# Substitutions in a minibinder against flagellar protein FlgN

The target is flagellar protein FlgN.

Target sequence: MSQRAQLLRVVEQDVHDDLAGFAHLLGCMSRLQASLMARDCDAIAAANEQISALMDTAGARARRRSRVLEVFHLGTDSRAMESLIGLYPPQRQAPLARAWHTLISSVERCRDLNERNGKLLAMHSEIFQQLAKPDCAQVYSPTF

Starting binder sequence: MSRRRRSRREEREELKEIERLEKESKELARELRKAPGGKNNPKVKAFIEAMVRSNKTMIEAWKQRIQIKLIFDEVLFYDDD

Folding the sequences together gives this model.
């Protein structure tokens, strides 16, 4: 198997690994959301650890994809992946394109949930500050 | 709306916000531990300690949220900004 064919197989496998990884990540982020609402500190820490591990592997696969794109002189924009898919055998092109578009959607869902979890974090911080305010908290007048 | 790379300025502003939250959290925890009457009631003391622990967990979750945002840019291709 040529080096170029091996690189194409690696990227194809990485897309499928990312599909599984981001499905797992979405579940972890949903658990994080529930844990934030419950103020369950142990559950928050456990979900964050899992999320961190999943994102580290996703980042590593993304960096590998970028290196393969460089080998093929395709750049790193949205059209580069379409061009790379065109180098696969014809019978693999449509399934890989579908997998890639599904992956994009899955990542966007995880990003949306991450943003909603950020709002929950801000609300919890605000509630904590309000609960502490009646006894001694004159130094944080909100002047913004 | 297109996605953009995080600038060094944006990263510095978020880190400053985290540092501000950590400083405020420490000051708040110190103030709560000094509150008269609160330390003599076990239920009030337990509530104060739970709130302080929760705030520390919130700061850590906030740091991770920022890191996750950075990694999402690596995972998705984005246009040249």
């Amino acid at each position: 198997m040529s080096q170029r064919a091996q690189l194409l197989r690696v990227v194809e496998q990485d897309v499928h690994d990312d599909l599984a990884g981001f499905a797992h990540l979405l579940g972890c982020m949903s658990r994080l959301q529930a844990s934030l609402m419950a103020r369950d500190c142990d559950a928050i820490a456990a979900a964050n650890e899992q999320i961190s591990a999943l994102m580290d592997t996703a980042g590593a696969r993304a960096r590998r994809r970028s290196r393969v794109l460089e080998v093929f002189h395709l750049g790193t924009d949205s059209r580069a992946m379409e061009s790379l898919i065109g180098l696969y055998p014809p019978q693999r092109q449509a399934p890989l394109a579908r997998a890639w578009h599904t992956l994009i959607s899955s990542v966007e869902r995880c990003r949306d949930l991450n943003e909603r979890n950020g709002k929950l974090l801000a609300m919890h911080s605000e509630i904590f500050q309000q609960l502490a305010k009646p006894d001694c908290a004159q130094v944080y007048s909100p002047t913004f | 709306m297109s996605r953009r790379r995080r600038s060094r300025r944006e990263e510095r502003e978020e880190l400053k916000e985290i540092e501000r939250l950590e400083k405020e959290s420490k000051e708040l925890a110190r103030e709560l531990r000094k509150a008269p009457g609160g330390k003599n009631n076990p239920k009030v003391k337990a509530f104060i300690e739970a709130m302080v622990r929760s705030n520390k967990t919130m700061i850590e979750a906030w740091k991770q949220r920022i890191q996750i945002k950075l990694i999402f840019d690596e995972v998705l291709f984005y246009d040249d900004d």

All structures and outcomes below are computational predictions, and none has been tested by experiment.

## Round 1

With arginine in place of the binder's Asp73, the design ranks lower than the starting one. Asp73, in the second helix, only grazes the target's Arg111. A positive charge here might repel that arginine, but the variant has no reliable pose in which to check this.

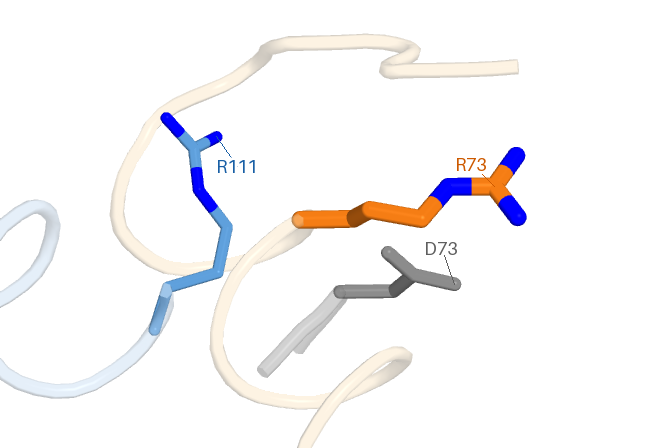
Arginine in place of Asp73 near target Arg111, with the old side chain gray, the new one orange and target residues blue. Each close-up shows one of several predicted models, with close polar atoms joined by dashes; a bond that most other predictions lack is treated as absent in the text.

## Round 2

Phenylalanine in place of Ala61 and glutamine in place of Glu74 make binding less likely, by the model. Before the change, Ala61 rests against target Leu121 and Glu74 forms a salt bridge with target Arg63. Crowding by the ring or loss of the charge pair could be responsible, though the model cannot place this variant with confidence.

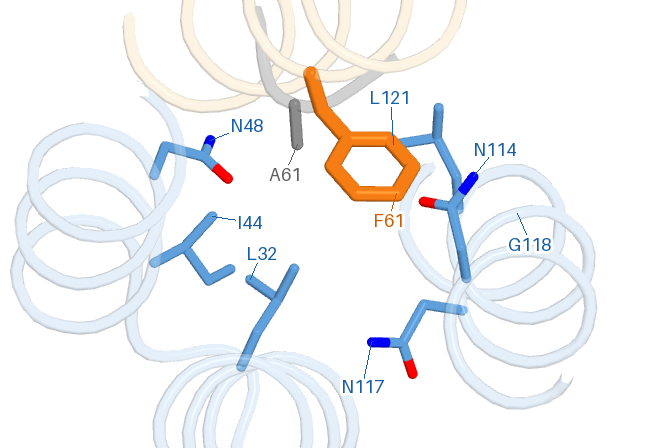
Phenylalanine in place of Ala61, with target residues including Ile44, Asn48 and Leu121.

## Round 3

The binder takes tyrosine in place of Arg3, methionine in place of Leu32 and histidine in place of Leu76, and ranks lower. Arg3 lies near a like charge, target Arg111, while Leu32 makes no lasting contact. Leu76 lies against target Ile104 and Val107, a nonpolar patch that may suit histidine poorly. No dependable pose emerges to test this.

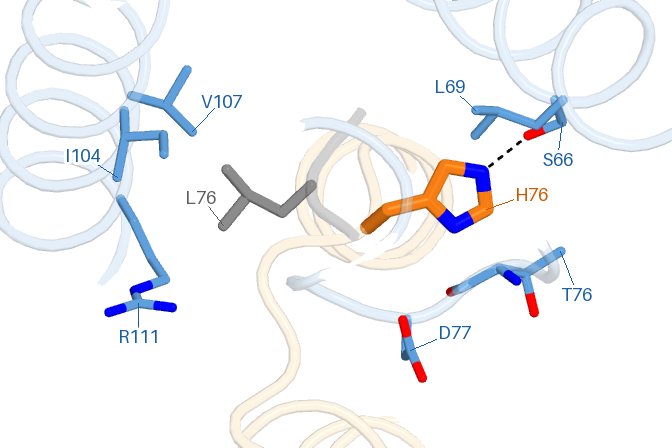
Histidine in place of Leu76, with target residues including Ile104, Val107 and Arg111.

## Round 4

Alanine in place of Thr57 leaves the rank about the same. Threonine touches target Ile44, and alanine keeps that contact and adds target Cys41. The hydroxyl group therefore appears dispensable, but the substitution is not carried forward.

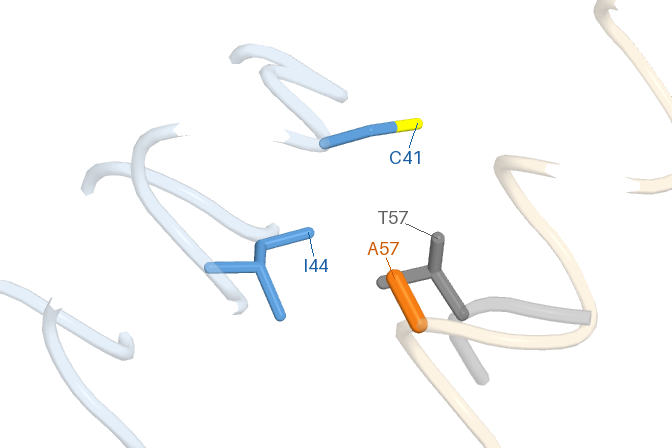
Alanine in place of Thr57 beside target Cys41 and Ile44.

## Round 5

Phenylalanine in place of Trp62, tyrosine in place of Gln64 and histidine in place of Glu74 give a design that is less likely to bind, by the model. The original residues respectively cover target Leu121 and Ala122, meet target Asn48 and pair with target Arg63. The variant's pose is too uncertain to show which change matters.

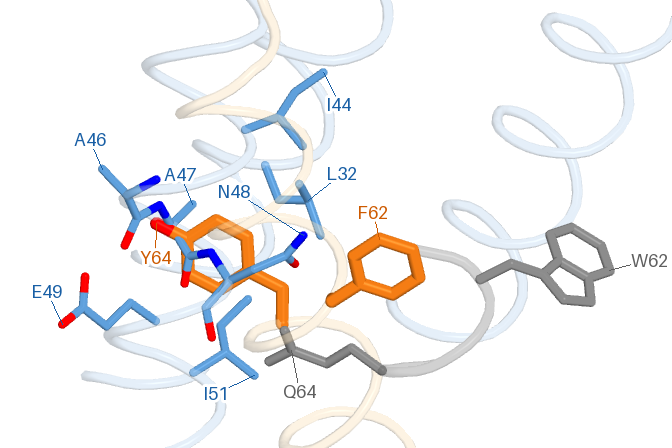
Tyrosine in place of Gln64 and phenylalanine in place of Trp62, overlaid on the earlier pose, with target residues including Ile44, Asn48 and Ile51.

## Round 6

With isoleucine in place of Arg65, tyrosine in place of Phe72 and glutamate in place of Asp79, the rank is essentially unchanged. The binder nevertheless adopts a different pose, and its position 65 moves from target Gly118 to Arg111. Phe72 sits among target Phe22, Met55, Val107 and their neighbours, whereas Tyr72 meets target Trp100 and Ile104 and hydrogen bonds to target Arg65. The binder's loop position 79 makes no stable contact either way. The starting sequence remains the best design so far.

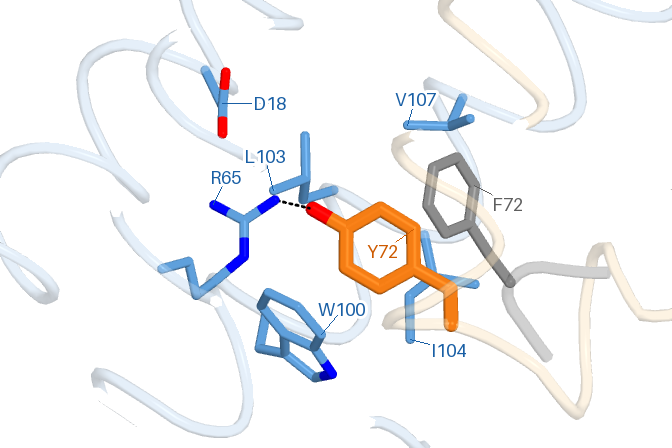
Tyrosine in place of Phe72, with the old binder overlaid on the new pose, near target Arg65, Trp100 and Ile104.

## Round 7

Isoleucine in place of each of Phe72, Val75 and Phe77 yields about the same rank. In a shifted pose, the binder's Ile72 retains target Val107, Cys110 and Arg111, and its Ile75 retains target Phe22 and Val107. Ile77 only brushes the target loop around Thr76, where phenylalanine nestles and also reaches target Trp100. New contacts elsewhere may offset this loss. The variant is not kept.

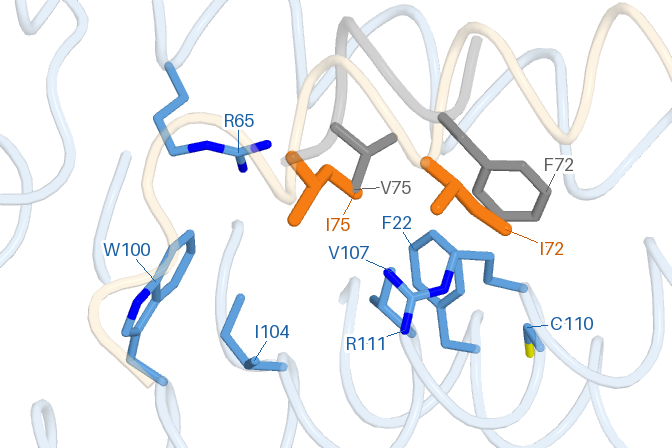
Isoleucine in place of Phe72 and Val75, with target residues including Phe22, Val107 and Cys110.

## Round 8

Arginine in place of Ala35 and isoleucine in place of Val75 make the design far more likely to bind, by the model. Position 35, in a binder loop, has no persistent target contact before or after. Ile75 offers a larger nonpolar group to target Phe22 and Val107, though valine's backbone hydrogen bond to target Arg65 is gone. As the pose shifts, the binder's Trp62 gains target Ser125 and its own Arg65 hydrogen bonds to target Asn48.

Neither substitution can be credited alone, and Ile75 also appears in round 7 without a net gain. Both are carried forward in the new best design so far.

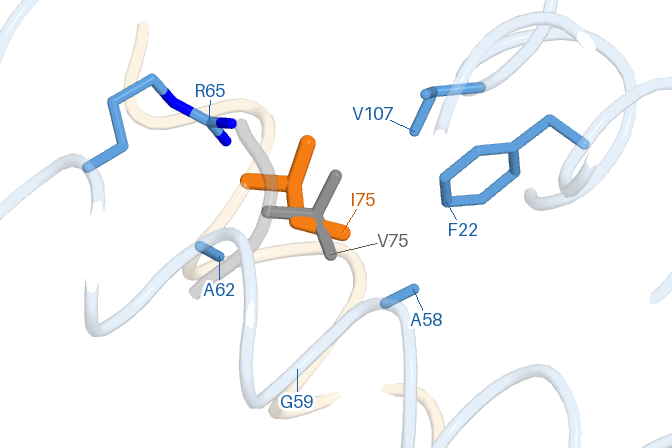
Isoleucine in place of Val75, with target residues including Phe22, Ala62 and Val107.

## Round 9

Phenylalanine in place of Arg35, alanine in place of Asn55 and lysine in place of Leu76 rank far below the best design so far. The pose shifts, with Phe35 reaching target Val139 and Ala55 still touching target Phe128. The clearest loss is at binder position 76, where leucine fits against target Ile104, Val107, Glu108 and Arg111 but lysine holds no contact. As in round 3, this suggests a need for a nonpolar side chain, although neither round isolates it.

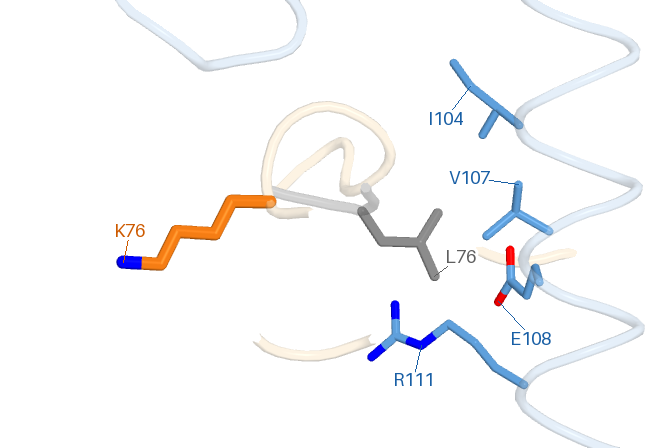
Lysine in place of Leu76 near target Ile104, Val107, Glu108 and Arg111.

## Round 10

Given proline in place of Leu21, aspartate in place of Glu24 and lysine in place of Arg35, the design is much less likely to bind, by the model. The binder's position 21 moves from target Gln129 to Ser125. Glu24 hydrogen bonds to target Gln129, which the shorter aspartate scarcely reaches, and Lys35, like arginine, stays off the target. Proline lacks a backbone amide hydrogen and may disturb the binder's first helix, but its effect cannot be separated from the others.

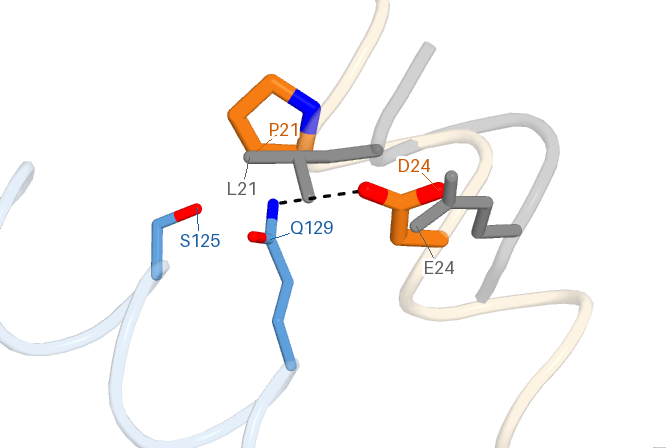
Proline in place of Leu21 and aspartate in place of Glu24, near target Ser125 and Gln129.

## Round 11

Glutamine in place of Arg65, threonine in place of Ile68 and isoleucine in place of Phe72 raise the rank. Gln65 gives up arginine's hydrogen bond to target Asn48 but stays hydrogen bonded to target Asn114 and close to Gly118 and Leu121. Thr68 keeps target Met55 and Asn114. Ile72 holds target Val107, Cys110 and Arg111 while losing the ring's contacts with target Leu25, Met29 and Met55.

All three side chains are smaller, which may let the second helix settle more comfortably: the binder's Gln64 now hydrogen bonds to target Ser52, and its Ile71 reaches target Gly59. The set is carried forward as the best design so far.

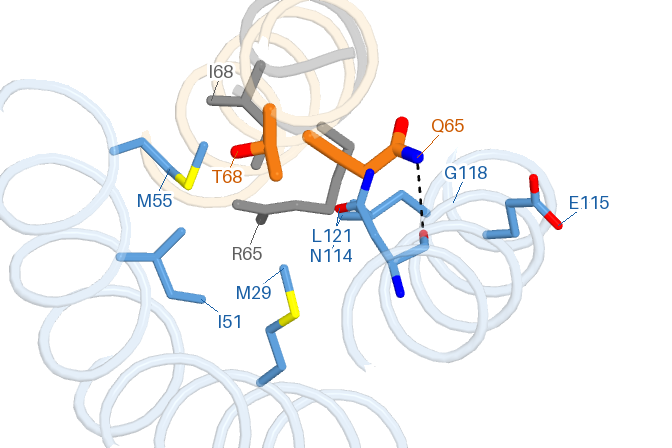
Glutamine in place of Arg65 and threonine in place of Ile68, with target residues including Met55, Asn114 and Gly118.

## Round 12

The variant with glutamate in place of Leu21 and phenylalanine in place of Trp62 ranks lower. Leu21 only skims target Ser125, whereas in the shifted pose Glu21 forms a salt bridge with target Arg39 and touches target Met123. Phe62 keeps target Leu121 and Ala122 but lacks tryptophan's reach to Ser125. The new salt bridge may not make up for the smaller ring and the altered pose.

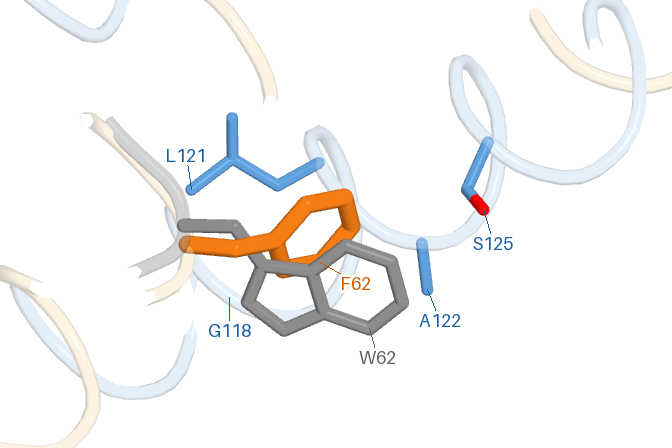
Phenylalanine in place of Trp62 beside target Gly118, Leu121, Ala122 and Ser125.

## Round 13

Serine in place of Glu24 makes binding more likely, by the model. By this stage the glutamate has no consistent target contact, while serine lies against target Phe128. The binder's Ser25 and Leu28 also gain that ring, and its Leu21 settles on target Ser125. A small, uncharged residue seems to let the first helix approach, which the charged aspartate of round 10 may not allow. This variant becomes the best design so far.

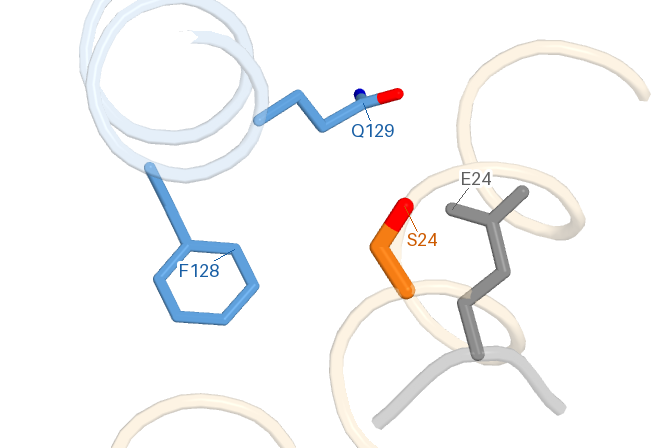
Serine in place of Glu24 near target Phe128 and Gln129.

## Round 14

Isoleucine in place of Met58 and methionine in place of Glu74 lower the rank sharply. Ile58 keeps target Leu121 and His124 but loses Leu36, perhaps because it is shorter and branched. Met74 lies against target Ala62 and Arg63, where glutamate has only glancing contact with Arg63 and Ser66. The binder's Ser25 and Leu28 also leave target Phe128, and its Arg53 loses a salt bridge with target Asp42. Either substitution could be the cause.

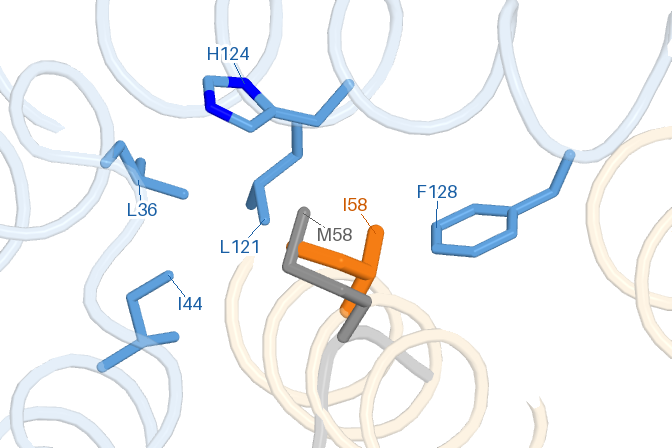
Isoleucine in place of Met58, with target residues including Leu36, Leu121 and His124.

## Round 15

With leucine in place of Met51 as its only substitution, the design is far less likely to bind, by the model. Both residues touch target Phe128, so the contacts do not explain the drop. Methionine's flexible, unbranched chain may simply fit better beside the ring.

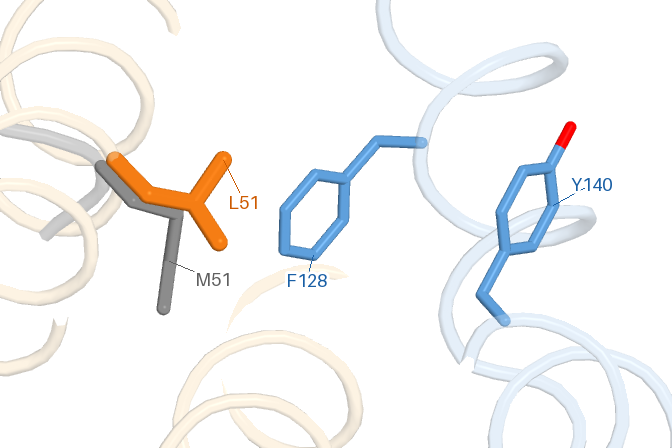
Leucine in place of Met51 near target Phe128 and Tyr140.

## Round 16

Leucine in place of Met51, histidine in place of Trp62 and proline in place of Asp80 together rank far lower. Leu51 again meets target Phe128, and His62 loses target Ser125, as phenylalanine does in round 12. Pro80 lightly touches the target around Ser78, where aspartate has no regular contact. Since Leu51 alone produces a large drop, the round says little about the other two substitutions.

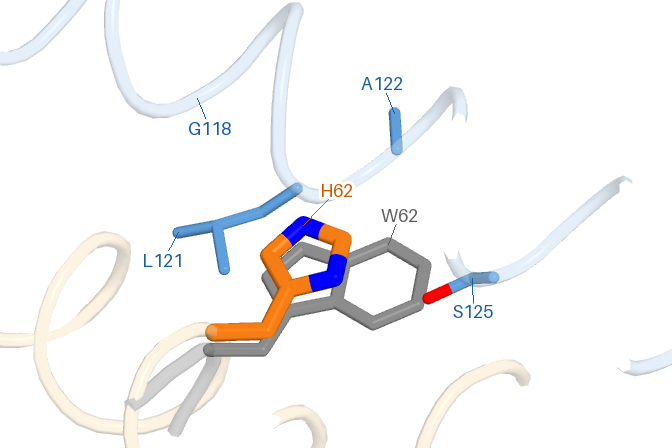
Histidine in place of Trp62 beside target Gly118, Leu121, Ala122 and Ser125.

## Round 17

Asparagine in place of Arg20 makes little difference to the rank. Both side chains merely brush target Gln129, so this edge position in the first helix appears to contribute little. The substitution is not kept.

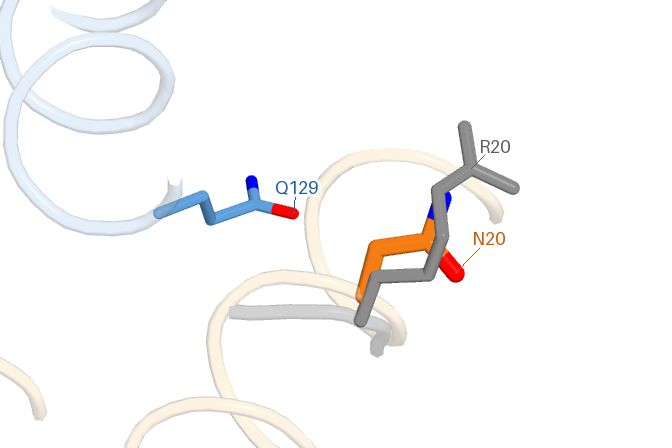
Asparagine in place of Arg20 near target Gln129.

## Round 18

Phenylalanine in place of Asn55 ranks lower than the best design so far. Both residues touch target Phe128, and the binder's Met58 now does too, but its Leu21, Ser25 and Leu28 all lose that contact. The added bulk plausibly displaces the first helix from the target's ring.

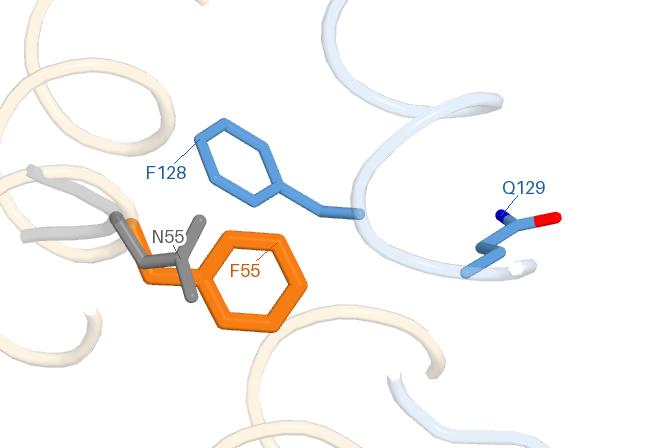
Phenylalanine in place of Asn55 near target Phe128 and Gln129.

## The best design and what the predictions favor

The best design overall comes from round 13 and carries Ser24, Arg35, Gln65, Thr68, Ile72 and Ile75. It ranks far above the starting design, and its interface is predicted with confidence.

Final binder sequence: MSRRRRSRREEREELKEIERLEKSSKELARELRKRPGGKNNPKVKAFIEAMVRSNKTMIEAWKQQIQTKLIIDEILFYDDD

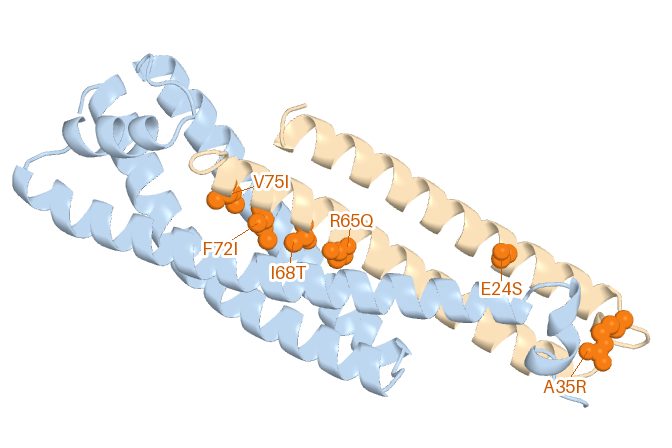
The final complex, with the target pale blue, the binder pale orange and side chains that differ from the start shown as orange spheres.

The predictions favor close packing around target Phe128 by the binder's Leu21, Ser24, Ser25, Leu28, Met51 and Asn55. Single substitutions give the firmest guidance here: a small, neutral serine over glutamate at 24, methionine over leucine at 51, and asparagine over bulky phenylalanine at 55.

Along the binder's second helix, the evidence comes mostly from combined substitutions. It favors the long nonpolar Met58 and the large ring of Trp62 around target Leu121, then the neutral polar Gln64, Gln65 and Thr68 near target Ser52 and Asn114. Aliphatic Ile72, Ile75 and Leu76 cover the patch around target Val107, and the binder's Arg53 pairs with target Asp42. Its Arg35 accompanies a large gain but has no clear interface role.

The predictions disfavor arginine at binder position 73. Less certainly, they argue against polar or charged residues at 76, smaller rings at 62, a bulky ring at 61, replacing Glu74, and proline at 21 in the first helix.